Reshaping a nanobody against an archaeal kinase

The target was the GTP-dependent dephospho-CoA kinase of Sulfodiicoccus acidiphilus, or possibly one domain of it. The site was mostly helical, with some adjoining strand and loop, and mixed hydrophobic side chains with charged ones.

Target sequence: MCFTPPSSMRPELSRPYGILFINDDALVSFLIRFNGVITVGDYVTSILRNRGVKPVLSVVDGTTRRVSFSSSITFQKEVRNPPSTISLEAFKVIAEALERRGGETIMVRGEEDMLVIPVLLLAPEGDVVVYGQPKAGAVALEVSQPMRWRASSLLRAMEVKEC

Starting nanobody: QVQLQESGGGLVQPGGSLRLSCAASGRTSNSLFDSWFRQAPGKEREFVATAFPPADLTFYADSVQGRFTVSRDNAKNTVYLQMNSLKPEDTAVYYCAILDSPSRPSGYRYWGQGTQVTVSS

Computed backbone of the complex, before any changes:
């Protein structure tokens, strides 16, 4: 079972929320104010780990497996998440990893970009989510009440379908 | 060991109402999804409704939207399915299913034995 957005929702899903960083040093400096860093996407996971950031959770899909970074990634869990969906199993795997806060890497079979939504809903306030914005950089999105309300509103508008 | 027991099924006329209950023994209150499924004879089990407690959200299959309501009573450790405006197409065995957090195995871990709902004129 998966949450699937209706087509009318695509413009809202594309709106940037959070702070866009094009400079990695500025991003890393910004992140130190938060209790925990969660990365979603291979690119931001690679950049931040190479800069000595230790995320409490990383969610990747392995699309960069042809580069040396992805070929050396160790992951603790694997979850199926079809493109443009959020699987119920992804909620479970993310919740478990966030409870442990052990720096785990979840490998996604499919796409991981929608999984920012379950992270925002399940992570404690004071954490920060970092994800890639295509052709723009990296977005840092604080786990806060306003962002949880937005994530909840997005999920509420979705349908549960067999996937 | 968690056990689920569905109750509240029965025979009802079209347009009638039933309330199903799913009592959990040994269950914690930390579920991610409290779900209802149904299976008609000769058909595959299909999704009916789920509650997502972390954000206080509920979701419904298109076929039951506006007619069915899922809810929970944490004090009684019980999940409910209120079924209104029942149709012959709603005839099925209804199953309760729970996805816990944290949970040891993947997928829906706990399934009830089911309760029969028959909508017949």
């Amino acid at each position: 079972m998966c949450f699937t957005p209706p087509s009318s929702m695509r413009p809202e899903l594309s709106r940037p929320y959070g702070i866009l960083f094009i400079n990695d040093d500025a991003l890393v400096s910004f992140l130190i104010r938060f209790n925990g860093v969660i990365t979603v996407g291979d690119y931001v996971t690679s950049i931040l780990r190479n800069r000595g950031v230790k995320p409490v959770l990383s969610v990747v899909d392995g699309t960069t497996r042809r580069v040396s970074f992805s070929s050396s990634i160790t992951f603790q869990k694997e979850v199926r998440n079809p493109p443009s969906t959020i699987s119920l199993e992804a909620f479970k795997v993310i919740a478990e990893a966030l409870e442990r806060r052990g720096g785990e890497t979840i490998m996604v079979r499919g796409e991981e970009d929608m999984l920012v939504i379950p992270v925002l809903l399940l992570a404690p306030e004071g954490d920060v989510v970092v994800y890639g914005q295509p052709k723009a950089g990296a977005v840092a999105l604080e786990v806060s009440q306003p962002m949880r309300w937005r994530a909840s509103s997005l999920l509420r508008a979705m349908e549960v379908k067999e996937c | 060991q968690v056990q689920l027991q569905e109750s509240g099924g029965g025979l009802v006329q079209p347009g009638g109402s039933l309330r199903l209950s799913c009592a959990a023994s040994g269950r914690t209150s930390n579920s991610l999804f409290d779900s209802w499924f149904r299976q008609a004879p000769g058909k595959e089990r299909e999704f009916v409704a789920t509650a997502f407690p972390p954000a206080d959200l509920t979701f419904y299959a298109d076929s039951v939207q506006g007619r069915f309501t899922v809810s929970r009573d944490n004090a009684k450790n019980t999940v409910y399915l209120q079924m209104n405006s029942l149709k012959p197409e709603d005839t099925a065995v209804y199953y309760c299913a729970i996805l816990d957090s944290p949970s040891r195995p993947s997928g829906y871990r706990y399934w009830g034995q089911g309760t029969q709902v028959t909508v017949s004129s």

Residues are numbered sequentially along each chain, not by an antibody scheme. All structures and effects here were predicted, and real binding may differ. In each round, a script made replacements in the reference, the best design so far, and the variant was compared with it.

Round 1 tried L32D/F33Y in CDR1. L32 lay against target K92 and A95, and F33 against target F3, L88 and F91. The predicted effect was strongly negative. No reliable binding pose emerged, perhaps because a carboxylate and a hydroxyl are costly to bury on a largely greasy surface.

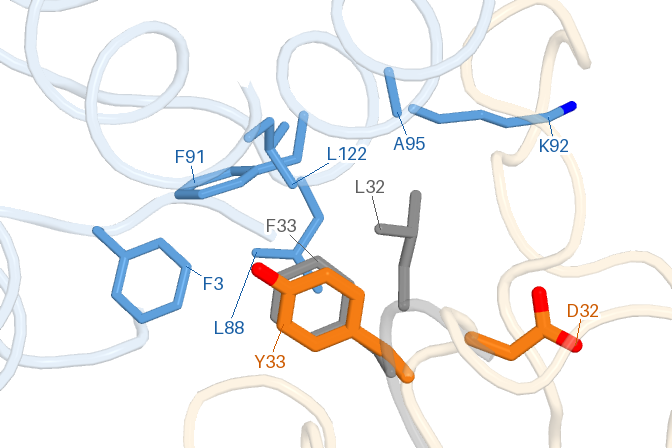
L32D/F33Y laid onto the earlier pose near target F3, L88, F91, K92 and A95, with old side chains gray, new ones orange and target residues blue. In every panel, a dashed line is a polar contact in that particular model; only those that persist from model to model count as bonds in the text.

Round 2 made L57I in CDR2, where the leucine rested on target L155 and R156. It came out far behind in the prediction, which could no longer place the nanobody with confidence. Isoleucine is just as greasy but branches nearer the backbone, so shape probably mattered.

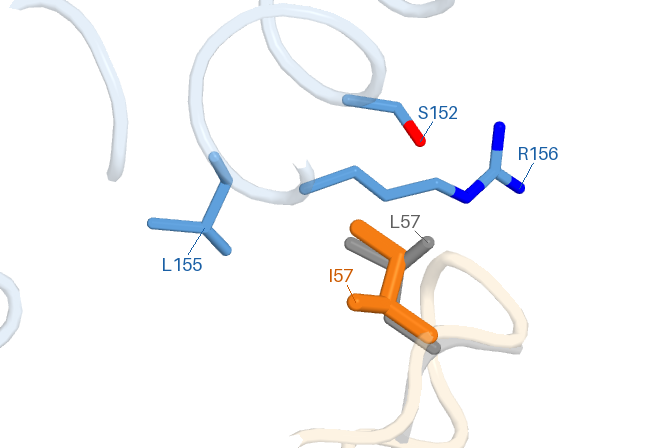
L57I with target S152, L155 and R156.

In round 3, G107K replaced a CDR3 glycine that grazed target K92. This was expected to reduce affinity sharply, and the pose became uncertain. A lysine could have repelled K92, or the loop may have needed glycine's flexibility.

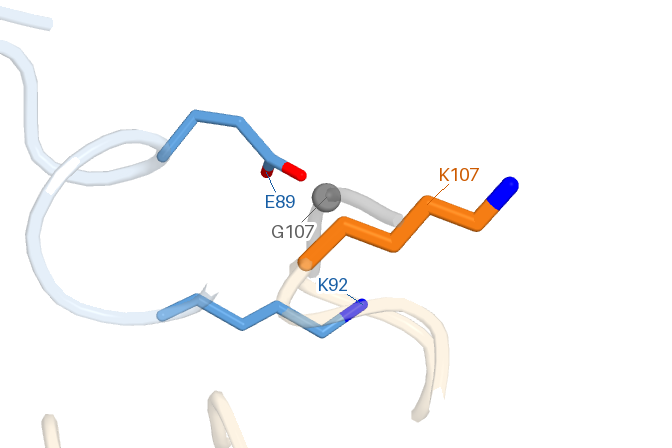
G107K laid onto the earlier pose beside target E89 and K92.

Round 4 tested A55L, at a CDR2 alanine in light contact with target L121 and S152. The replacement was expected to hurt badly. With no trustworthy complex to inspect, one guess is that leucine had too little room.

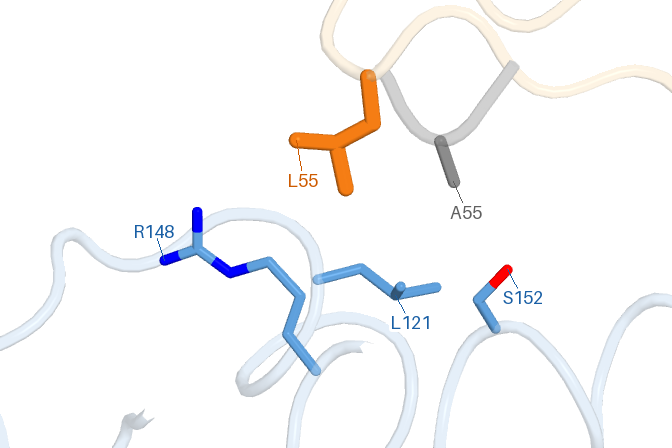
A55L with target L121, R148 and S152.

Round 5 brought L32I/F33M to the CDR1 pair that covered target F3, L88, F91, K92 and A95. The variant fell far behind in the prediction and had no convincing pose. Both residues remained hydrophobic, suggesting that greasiness alone was not enough.

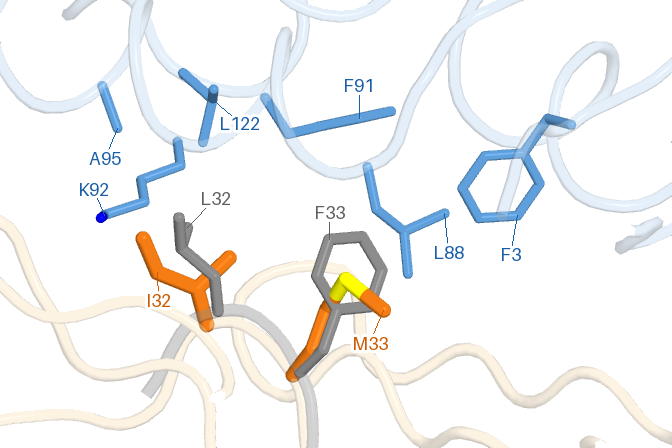
L32I/F33M laid onto the earlier pose near target F3, L88, F91, K92 and A95.

Round 6 combined L99N/S106Y in CDR3. L99 leaned on target K92, while S106 had no lasting contact. The predicted effect was heavily negative, and the binding mode was unresolved. Asparagine may have given up packing without offering K92 a charged partner, or the bulky tyrosine may have disturbed the loop.

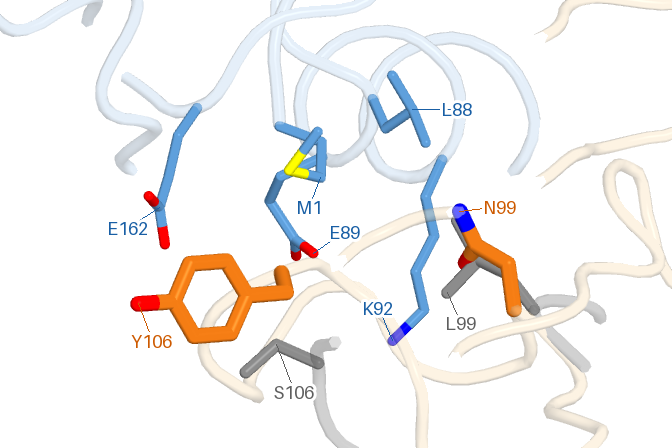
L99N/S106Y laid onto the earlier pose near target M1, L88, E89, K92 and E162.

Round 7 paired L99R/S101K, changing the leucine beside target K92 and a CDR3 serine with no stable contact. The pair was expected to reduce affinity greatly. No dependable pose was found, and extra positive charge near K92 was a plausible cause.

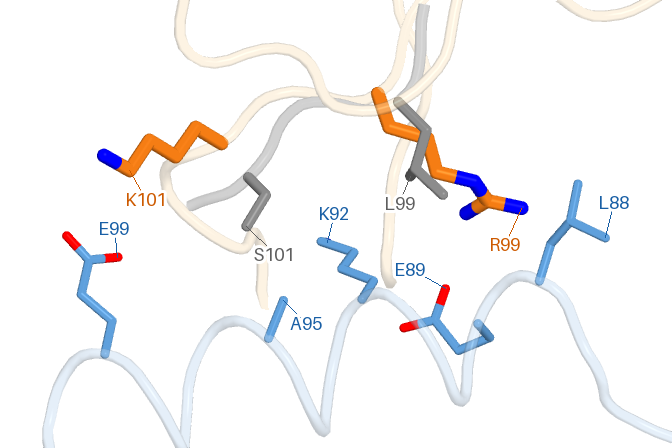
L99R/S101K laid onto the earlier pose near target L88, E89, K92, A95 and E99.

Round 8 used L99R/P105S, changing that same leucine and a CDR3 proline that made no regular contact. It came out far behind in the prediction, again without a settled pose. The shared arginine cast suspicion on a positive charge facing target K92, though L99R was never tested alone.

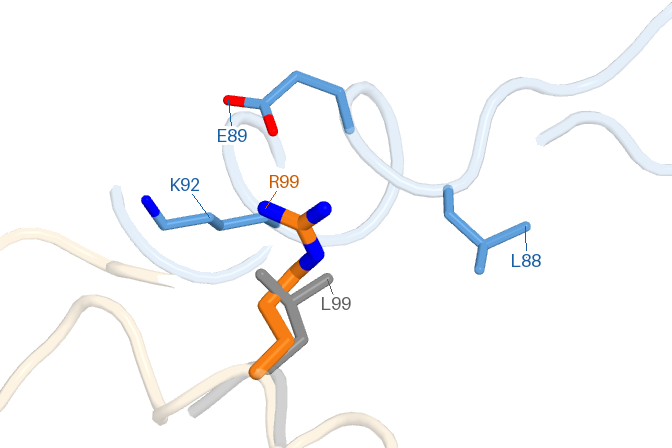
L99R laid onto the earlier pose beside target L88, E89 and K92.

Round 9 tried L32E/F33I, at the leucine touching target K92 and A95 and the phenylalanine touching target F3, L88 and F91. This was expected to hurt severely, and the nanobody could not be placed reliably. Any attraction between glutamate and K92 apparently failed to offset the altered packing.

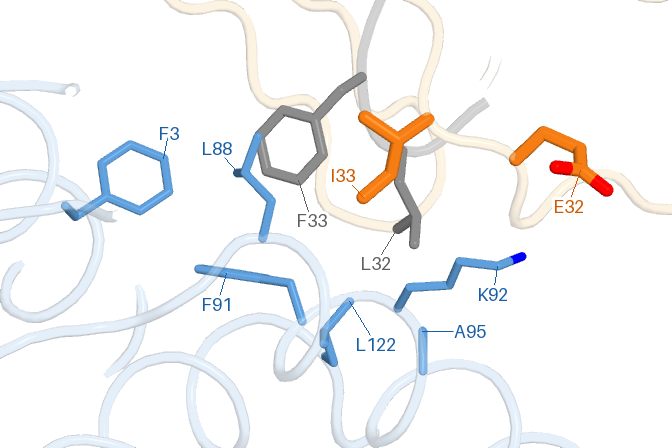
L32E/F33I with target F3, L88, F91, K92 and A95.

Round 10 made P102R, at a CDR3 proline resting against target E99. The predicted effect was strongly positive, and the variant became the reference. R102 kept that contact and added a salt bridge to E99, while binder L99 gained contact with target L88. The charge pairing likely explained the gain, although removing proline may also have let the loop settle differently.

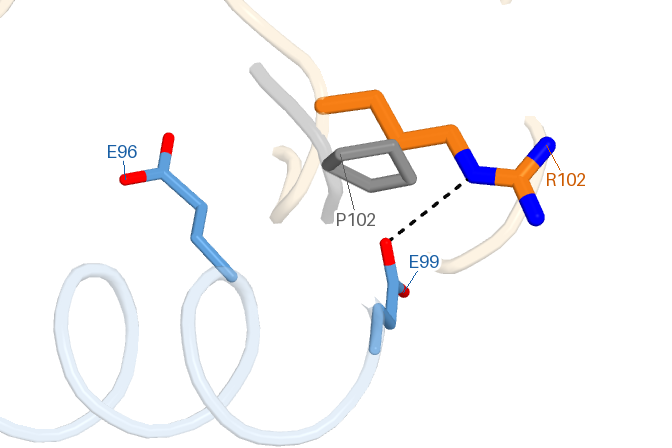
P102R with target E96 and E99.

Round 11 tested L32F on its own, at the leucine over target K92 and A95. It was expected to reduce affinity substantially and left the pose in doubt. The ring may have been too large for a space that leucine fitted.

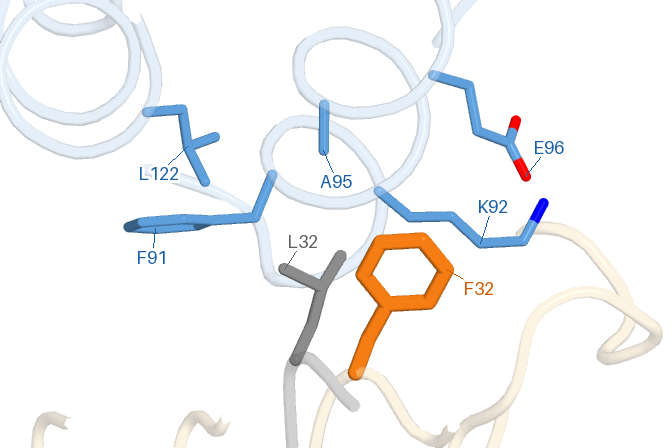
L32F with target F91, K92, A95, E96 and L122.

Round 12 introduced S103N/Y108K in CDR3. S103 brushed target K92 and E96, and Y108 had no consistent contact. The variant came out far behind in the prediction. N103 kept the same faint contacts and K108 just reached K92, changes too small to explain the drop.

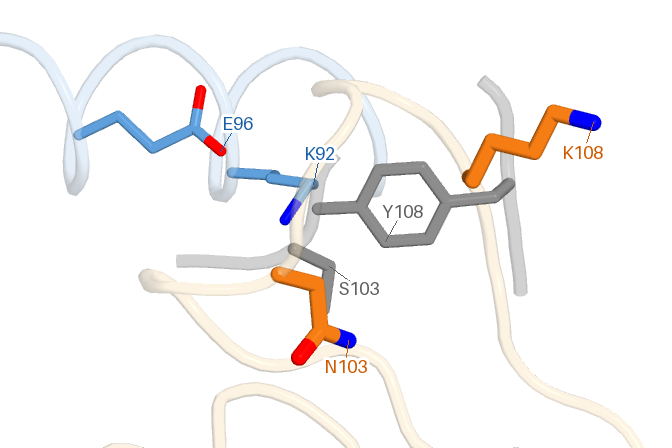
S103N/Y108K with target K92 and E96.

Round 13 combined P53V/L99D. P53, in CDR2, had no steady partner, while L99 touched target L88 and K92. The pair was expected to enhance affinity, and it joined R102 in the reference.

V53 still had no steady partner. D99 lost L88 but stayed against K92 and formed a salt bridge with it. Nearby, binder S101 met target A95, S106 hydrogen-bonded to target E96, and the G107 backbone hydrogen-bonded to K92, while framework F37 lost contact with target M1. A negative charge facing K92 would fit the poorer results with asparagine and arginine, but those came in other combinations, and V53 may have contributed here.

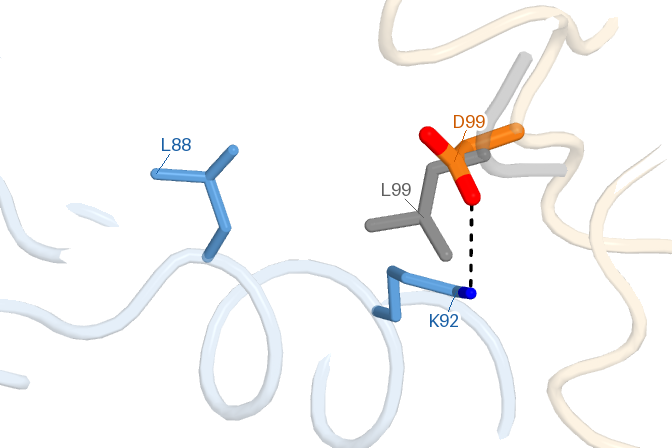
L99D with target L88 and K92.

Round 14 tried N30H/F52I. N30, in CDR1, skimmed target E99, and F52, in CDR2, lay against target F91, L121 and L155. The predicted effect was strongly negative. H30 gained a hydrogen bond to E99, while I52 touched target F3 and F91 but lost L121 and L155. Binder L32 picked up target F91, and S101 lost target A95. Losing the ring's reach across the hydrophobic patch probably outweighed the new bond.

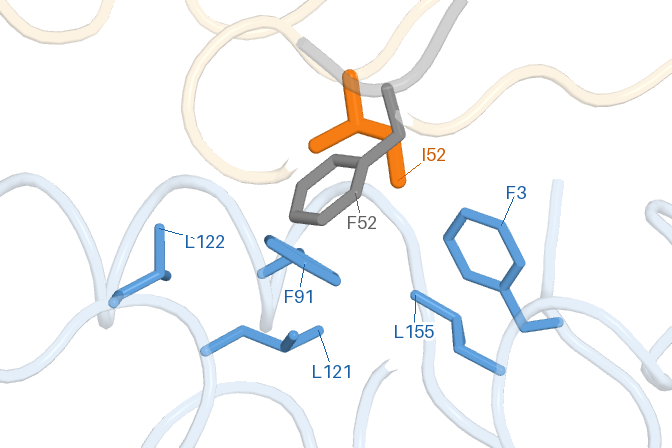
F52I with target F3, F91, L121, L122 and L155.

Round 15 made F33L/S101G. F33 sat against target F3, L88 and F91, while S101 touched target A95 and hydrogen-bonded to target E99. The combination was expected to hurt greatly, and no credible pose remained. Leucine may have underfilled the ring's space, and glycine may have loosened CDR3.

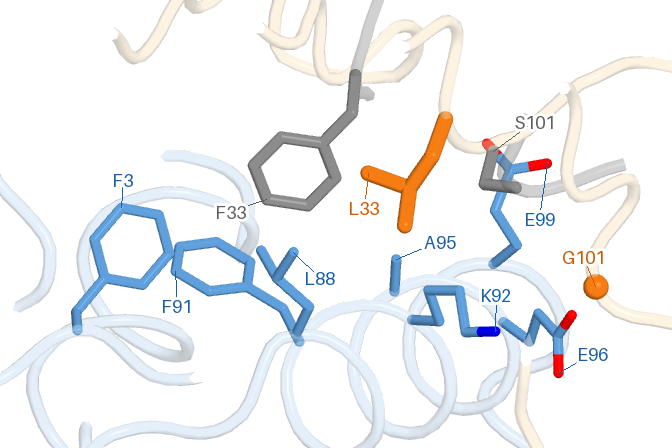
F33L/S101G with target F3, L88, F91, K92, A95, E96 and E99.

Round 16 tested F33I alone, at the ring contacting target F3, L88 and F91. It came out far behind in the prediction, with no well-defined pose. This replacement was therefore enough by itself to undo the modelled interface. Together with the tyrosine, methionine and leucine variants, it suggested a preference for a flat ring with no polar tip.

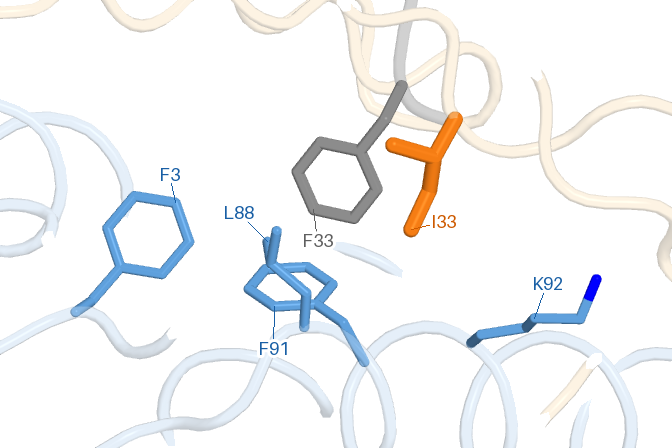
F33I with target F3, L88, F91 and K92.

Round 17 paired S101V/Y108R. S101 touched target A95 and hydrogen-bonded to target E99, and Y108 grazed target K92. The variant came out ahead in the prediction and became the reference. V101 gave up the hydrogen bond but kept A95, and R108 only grazed K92. Binder L32 gained target F91, while R102 came near the like-charged target R100. Valine may have suited the small nonpolar A95 better than serine did, but neither replacement could be credited separately.

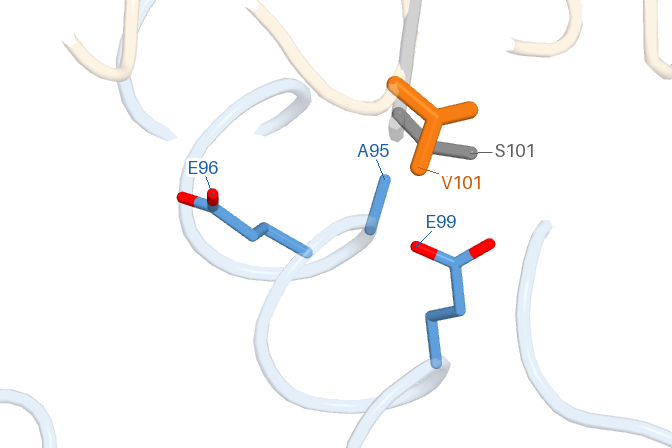
S101V with target A95, E96 and E99.

The best design carried P53V/L99D/S101V/P102R/Y108R. It came out far ahead of the start in the prediction, with a confidently modelled interface.

Final sequence: QVQLQESGGGLVQPGGSLRLSCAASGRTSNSLFDSWFRQAPGKEREFVATAFVPADLTFYADSVQGRFTVSRDNAKNTVYLQMNSLKPEDTAVYYCAIDDVRSRPSGRRYWGQGTQVTVSS

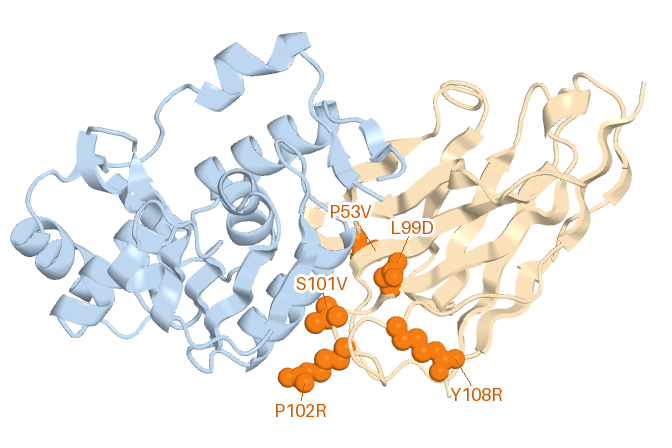
The whole final complex, with the target pale blue, the binder pale orange and side chains that differ from the start as orange spheres.

For this target, the predictions favored a closely fitted hydrophobic core. Binder L32 and F33 covered target F3, L88, F91, K92 and A95, and F52 spanned target F91, L121, L122 and L155. Binder L57 and F59 held the surface around target L155 and R156. Like F59, binder F47 (on target M1 and V160) and P54 (on target L122) were never varied. The preferred side chains were leucine at binder positions 32 and 57, phenylalanine at 33 and probably 52, and small residues at 55 and 107.

Beside that core, the predictions favored complementary charges in CDR3. Arginine at binder position 102, facing target E99, had the clearest support. Aspartate at 99 facing target K92 and valine at 101 against target A95 appeared in favorable pairs, with S106 and the G107 backbone supplying hydrogen bonds. The things to avoid were reshaping the core, even with similar hydrophobic residues, adding bulk at binder position 55, and putting positive charge at 99 or 107, next to target K92.